# A nanobody against a Bacillaceae alpha/beta hydrolase

One leucine near the target's N terminus draws three aromatic side chains of the starting nanobody around it. This loop residue and nearby helices form a binding site on an alpha/beta hydrolase from Bacillaceae. Every structure and effect here comes from prediction, and no binding has been measured.

Target: MKKARVSKLGVPYMHIGTGDPLVLIHGLGEVKEGWEDQFELADQYELIIPDLRGHGECSKTDGISIENFALDILGLLNELKIESAHILGLSMGGAVAQEIYRQAPERCRTLL

Starting nanobody: EVQLVESGGGLVQAGGSLRLSCVASGIISSSNPMAWYRQPPGNERDWVATINGRGTDYADSVKGRFTVSRDNAKNTLYLQMNSLEPEDTATYYCWDVRRNIWGQGTLVTVSS

Structure prediction before any mutation:
């Protein structure tokens, strides 16, 4: 079941399944719903699927940068009380995953 | 445990300036991402500025008026606020993103 929500710091996300936390980060020009073919991973993972600034349902259009994308995702994990997660990023989302590791390496279980 | 204490808030007339300080009780690496957020009365916290090892970035509503800086010798983060407007009225918080530690906030009231 798809659950669309907005965090207290303004990050829209879907939160699907239970298990090891896995963040799916979309690429440039994409949106969180673009991960629909991967929703079946929710059988094994707690999926956290955000919209980045300037994308999808995210109303925040200032501070567009890899650094702030990572900051927003860390804020989301904090709100969800997830200490660490597997981080998977597509294209630009991969750069965001690397930046999350640079900002907070202990929050990353793996980078994919 | 690191604690963050904001200070420097107060009542100021529109057009005025304030400098906020955020003092950390422990050592903060110069590459550690830090952020300023503000919470206007009756609203959620809004992103104001980020500083990290790669530079600084600002919300569009404060660009050109606010400057974030860091004094590593004093474990202190600053927010210089110039040309203040009534819309800047809020409680201002600093955030250690990596440790997920917020200060208790300092109130800024801008009278017209």

Numbering runs sequentially along each chain, without an antibody scheme. Mutations are always in the binder, and each design is built from and compared with the current lead, initially the starting nanobody.

## CDR2 and the CDR3 edge

Problem: Does N52D+A59V+R98Y enhance binding?

Solution: No, predicted binding is greatly diminished, and no reliable pose emerges. Asn52 and Ala59 only graze the target, while Arg98 forms a salt bridge with target Glu106. Tyrosine cannot supply that charge, but the three mutations share the blame.

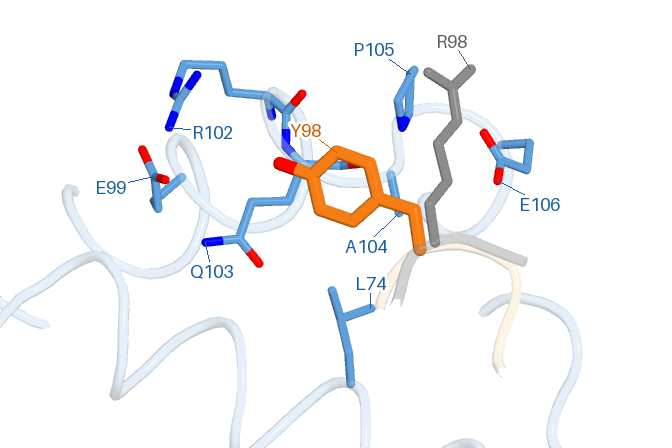
R98Y overlaid on the earlier pose near target Pro105 and Glu106, with the old side chain gray, the new one orange and target residues blue. In every panel, a dashed line is a polar contact in that particular model; the discussion ignores those that don't recur across predictions.

Problem: Is N100G worth making?

Solution: Probably, yes: a large gain is predicted, making this the current lead. Asn100 touches and hydrogen-bonds to target Asn78; glycine bonds to it through the backbone. Binder Glu44 and Asp46 gain salt bridges to target Lys60 and Arg53, while other contacts loosen. Removing the side chain may let the binder settle differently.

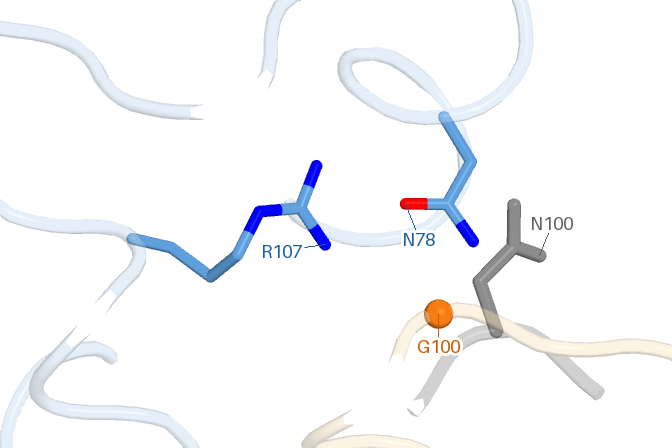
N100G beside target Asn78 and Arg107.

Problem: Is S31T+N52T+G100N a weaker or stronger partner?

Solution: Stronger, the prediction suggests, and it becomes the current lead. Thr31 makes no steady contact, Thr52 now brushes target Glu67 and Gln103, and the restored Asn100 rests against target Asn78. Binder Thr50 regains its hydrogen bond to target Asn68, while the Glu44 salt bridge goes. No single mutation can take the credit.

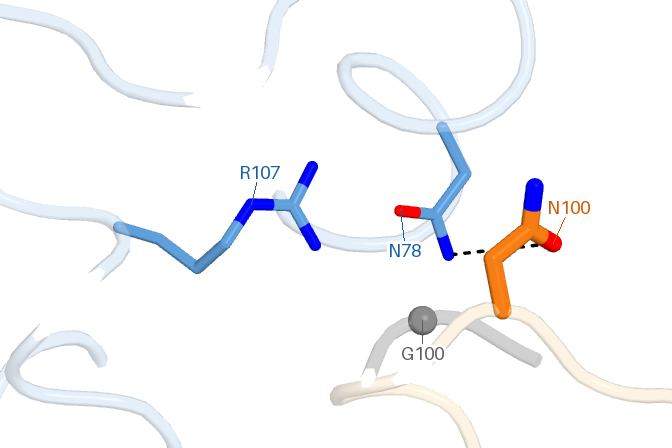
G100N beside target Asn78 and Arg107.

## CDR1 and CDR2 around target Gln103

Problem: Is P33H better, worse or the same for binding?

Solution: Much worse in the prediction, with no dependable pose. Pro33, in CDR1, lies against target Gln103. Its compact ring restrains the backbone, which the larger histidine cannot do.

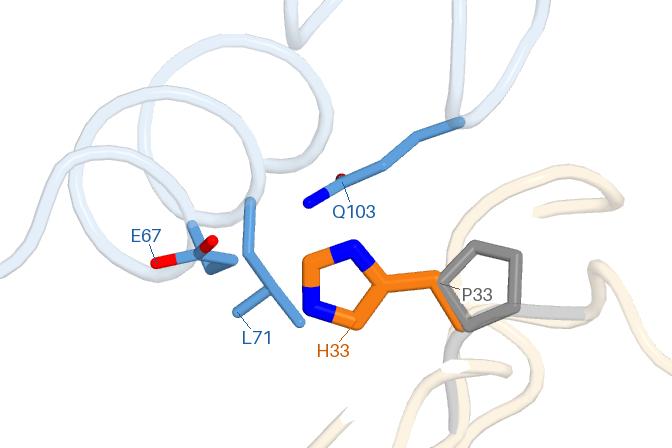
P33H overlaid on the earlier pose near target Glu67, Leu71 and Gln103.

Problem: Does T52L make the binder less sticky?

Solution: Yes, far less sticky, as modelled. Leucine presses against target Glu67 and Gln103, which threonine only brushes, but binder Arg54 loses its salt bridge to Glu67. Hydrophobic bulk may disturb this polar patch.

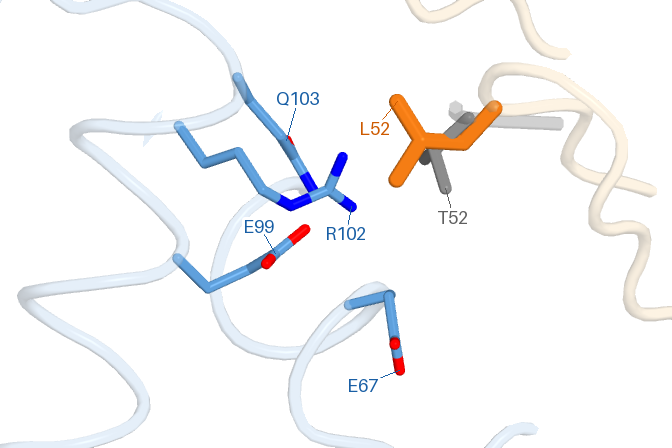
T52L near target Glu67, Glu99, Arg102 and Gln103.

## CDR3 and its CDR1 and CDR2 neighbors

Problem: Is binding enhanced by R98I?

Solution: No, it is predicted to diminish. Isoleucine still touches target Ala104, but the salt bridge to target Glu106 and backbone hydrogen bond to target Arg107 disappear. This acidic spot seems to suit a long, positive side chain.

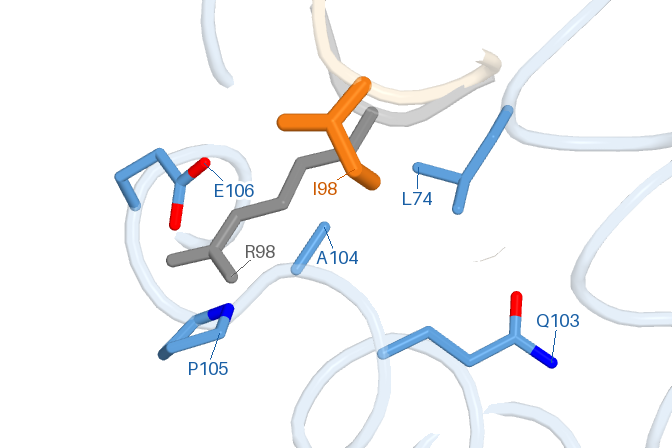
R98I near target Ala104, Pro105 and Glu106.

Problem: Is P33E+W95F+R98K worth trying?

Solution: Probably not; predicted binding falls steeply and the pose is unresolved. Lysine keeps the charge at 98, but glutamate replaces the proline against target Gln103, and phenylalanine shrinks the ring against target Leu9 and Gly75. Lysine's own effect remains unknown.

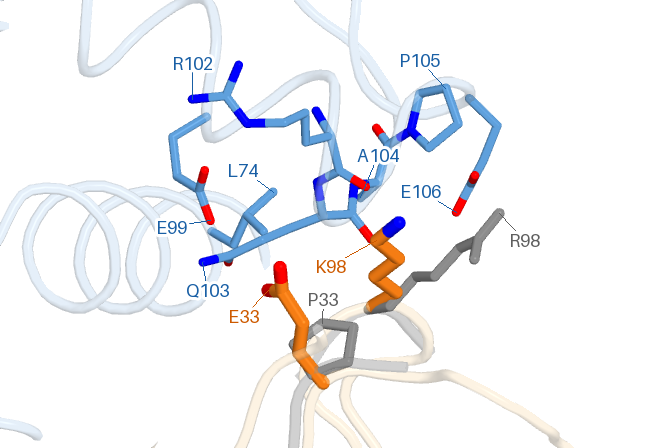
R98K and P33E overlaid on the earlier pose near target Glu99, Gln103 and Glu106.

Problem: Is D57P a weaker or stronger partner?

Solution: Far weaker, by prediction. Asp57, in CDR2, hydrogen-bonds to target Asn68, whereas proline just skims Asn68 and Ser65. Binder Arg54 also loses target Glu67, despite new bonds from Thr52 to target Arg102. Proline may distort the loop as well as removing an acceptor.

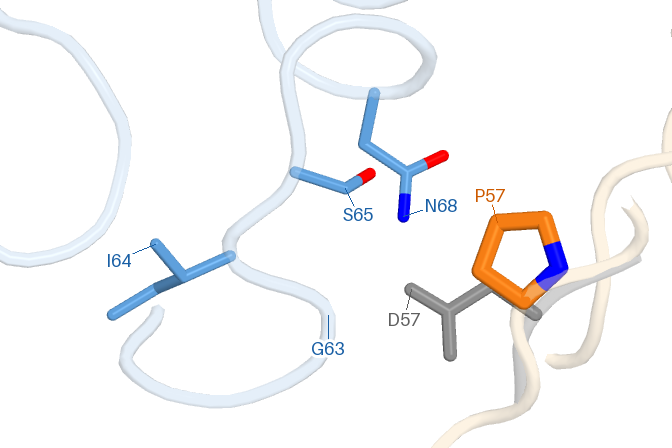
D57P near target Ser65 and Asn68.

## The hydrophobic center and CDR3 rim

Problem: Is V97L better, worse or the same?

Solution: Worse, in the model. Val97 fits against target Leu71 and Leu74, and its backbone bonds to target Asn78. Leucine keeps only Leu71, and binder Trp95 loses target Leu9. Shape appears to matter beyond hydrophobicity.

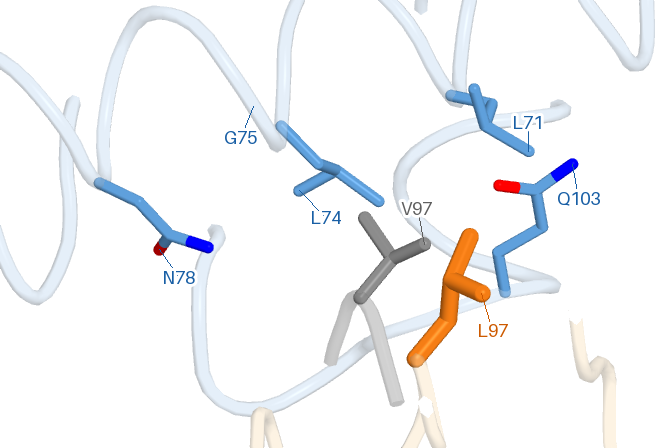
V97L near target Leu71, Leu74 and Asn78.

Problem: Does A59G+W95E+V97I make the binder less sticky?

Solution: Yes, less sticky in the prediction. Gly59 loses a faint contact with target Asp62. Glu95 trades target Leu9 and Gly75 for a hydrogen bond to Asn78, and Ile97 keeps target Leu71 and Asn78 but loses Leu74. The pose shifts, so individual effects are unclear.

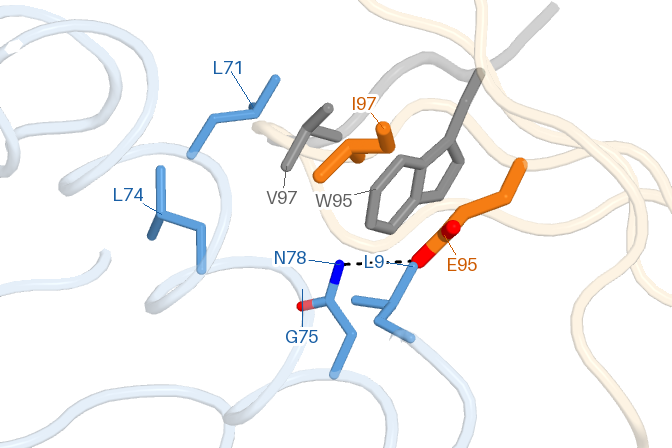
V97I and W95E near target Leu9, Leu71, Leu74 and Asn78.

Problem: Does T50S+R98P+N100E enhance binding?

Solution: No, computed binding drops sharply, with no trustworthy pose. Serine trims the threonine bonded to target Asn68, proline removes the charge facing target Glu106, and glutamate adds a charge by target Asn78. Any of these could contribute.

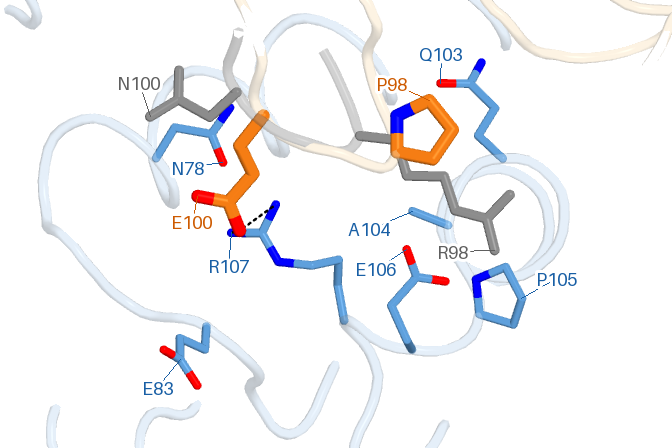
R98P and N100E near target Asn78, Glu106 and Arg107.

Problem: Is V97L+R98Y+N100Y worth making?

Solution: Probably not; a large loss is predicted, and the binder finds no clear placement. Two aromatic rings replace side chains facing target Glu106 and Asn78. V97L is unfavorable alone, and the tyrosines' shares cannot be separated.

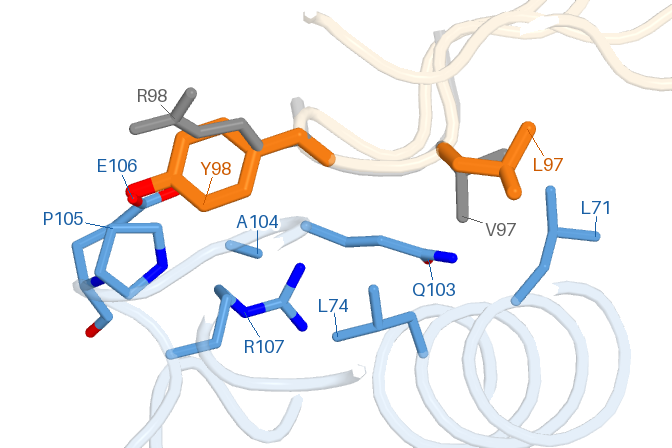
V97L and R98Y overlaid on the earlier pose near target Leu71, Leu74 and Glu106.

Problem: Is N100L a weaker or stronger partner?

Solution: Much weaker, the model suggests. Leucine reaches beyond target Asn78 to Glu83 and Arg107, but the pose shifts and binder Thr50 loses its bond to target Asn68. These polar neighbors may be poor company for a hydrophobic side chain.

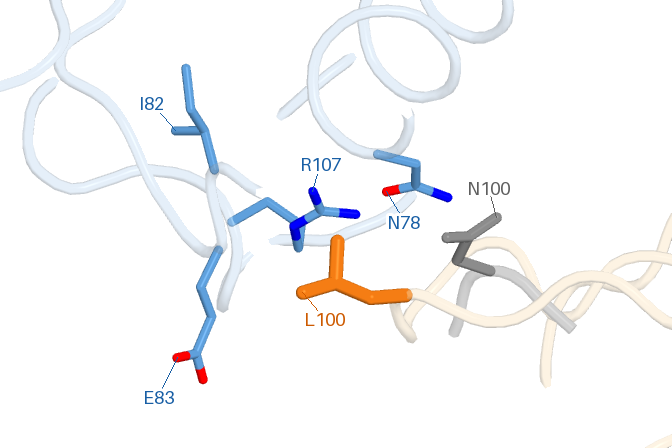
N100L near target Asn78, Glu83 and Arg107.

Problem: Is W95D better, worse or the same?

Solution: Far worse, as computed. Tryptophan covers target Leu9 and Gly75, while aspartate leaves both and scarcely reaches target Asn78. A small, charged group is probably a poor substitute for a broad ring on this nonpolar surface.

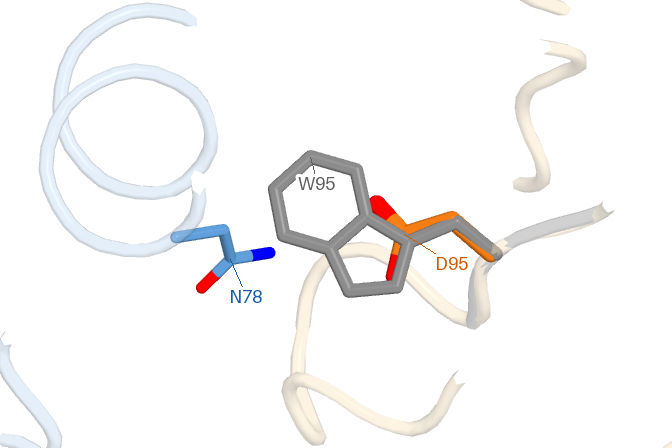
W95D near target Asn78, with the old binder overlaid on the new pose.

Problem: Does N100S make the binder less sticky?

Solution: Yes, predicted stickiness falls greatly. Serine adds a hydrogen bond to target Asn78, but the backbone bonds from binder Val97 to Asn78 and from Arg98 to target Arg107 vanish. Size alone cannot explain this, since glycine helps in the starting background.

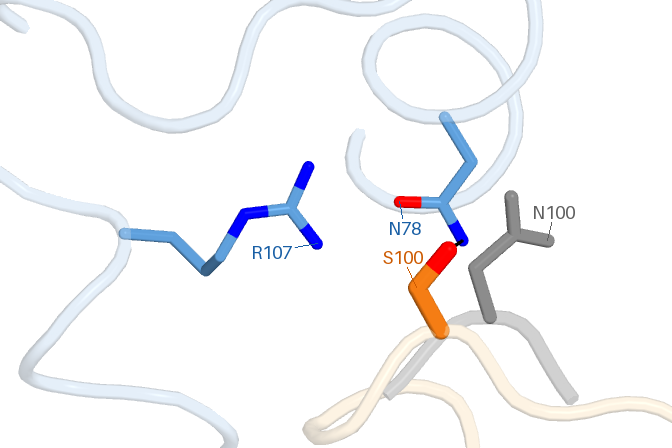
N100S beside target Asn78 and Arg107.

## CDR1 and the contacts at target Asn68

Problem: Is binding enhanced by P33L?

Solution: No, it is greatly diminished in the prediction. Leucine keeps proline's contact with target Gln103, adds a backbone bond to it and reaches target Leu71, while binder Arg98 loses its bond to target Arg107. These contacts hardly explain the drop; as with histidine, losing proline's rigidity may matter.

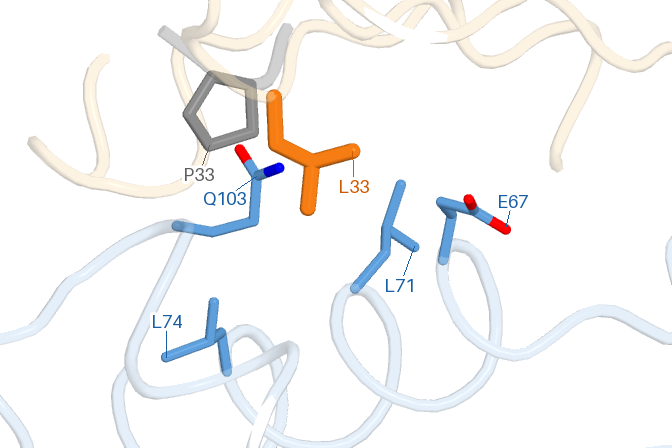
P33L near target Leu71 and Gln103.

Problem: Is D57V worth trying?

Solution: Probably not; binding is predicted to fall. Valine cannot make aspartate's hydrogen bond to target Asn68 and only grazes Gly63, Ser65 and Asn68. Together with the proline result, this suggests the bond is useful.

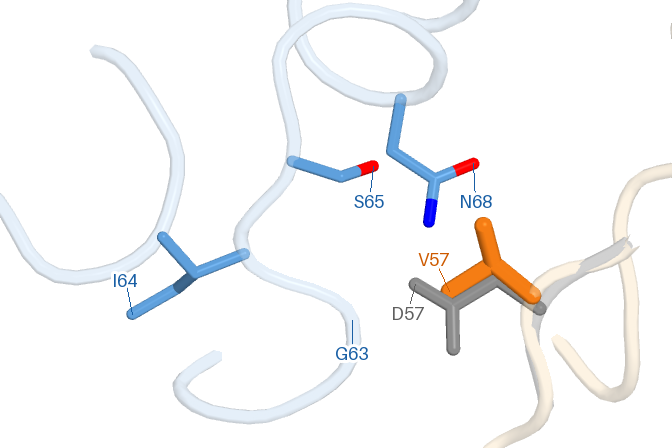
D57V near target Gly63, Ser65 and Asn68.

Problem: Is D57S+R98L+N100G a weaker or stronger partner?

Solution: Far weaker, it appears from the model, which yields no firm pose. Serine shortens the side chain facing target Asn68, and leucine removes the charge facing target Glu106. Glycine, helpful earlier beside target Asn78, does not rescue the combination.

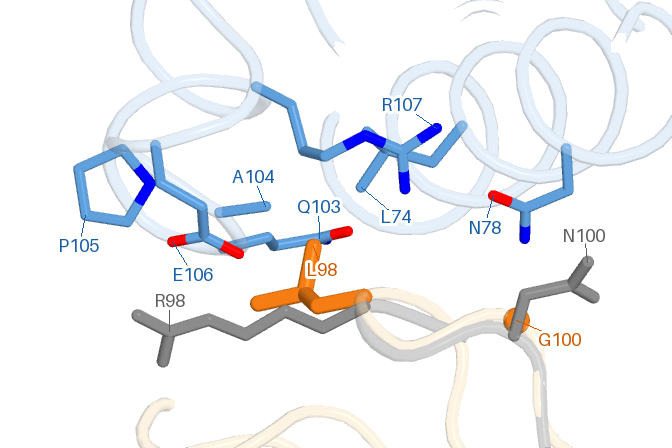
R98L and N100G overlaid on the earlier pose near target Asn78, Glu106 and Arg107.

## What this target wants

The best design overall comes from S31T+N52T+G100N. With Asn100 restored, it differs from the start only by S31T+N52T, yet its predicted binding is far better and its interface is modelled with confidence.

Final nanobody: EVQLVESGGGLVQAGGSLRLSCVASGIISSTNPMAWYRQPPGNERDWVATITGRGTDYADSVKGRFTVSRDNAKNTLYLQMNSLEPEDTATYYCWDVRRNIWGQGTLVTVSS

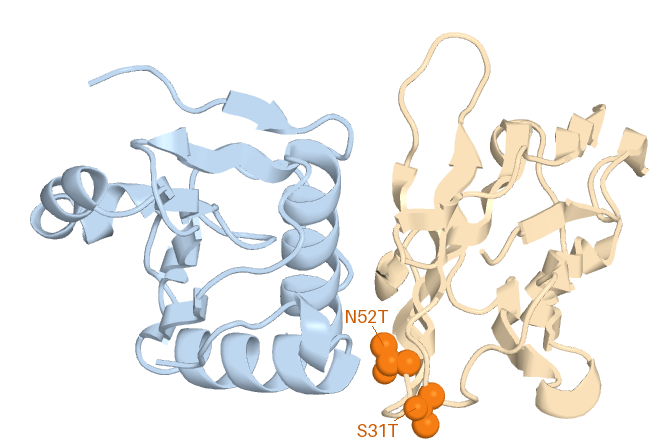
The final complex, with the target pale blue, the binder pale orange and side chains that differ from the start as orange spheres.

The predictions favor a closely fitted hydrophobic center: a broad aromatic Trp95 against target Leu9 and Gly75, and a compact Val97 against target Leu71 and Leu74. Framework Tyr37 and Trp102 also cover Leu9, and Trp47 lies over target Arg53, Asp62, Gly63 and Asn68, though none of these three is mutated here.

Around that center, the predictions favor rigid Pro33 at target Gln103, hydrogen bonds from Asp57 and Thr50 to target Asn68, and positive charges facing acids: Arg98 at target Glu106, and the unmutated Arg54 at target Glu67 and Glu99. Thr31 and Thr52 are favored as a pair. Position 100 seems to depend on context, with asparagine preferred to leucine or serine in the final background.

The changes to avoid, on these predictions, are replacing Pro33, putting leucine at 52 or 97, making 95 acidic, and removing the hydrogen bond at 57 or the charge at 98. Extra contact at one position is no guarantee of better predicted binding, especially when bonds elsewhere are lost.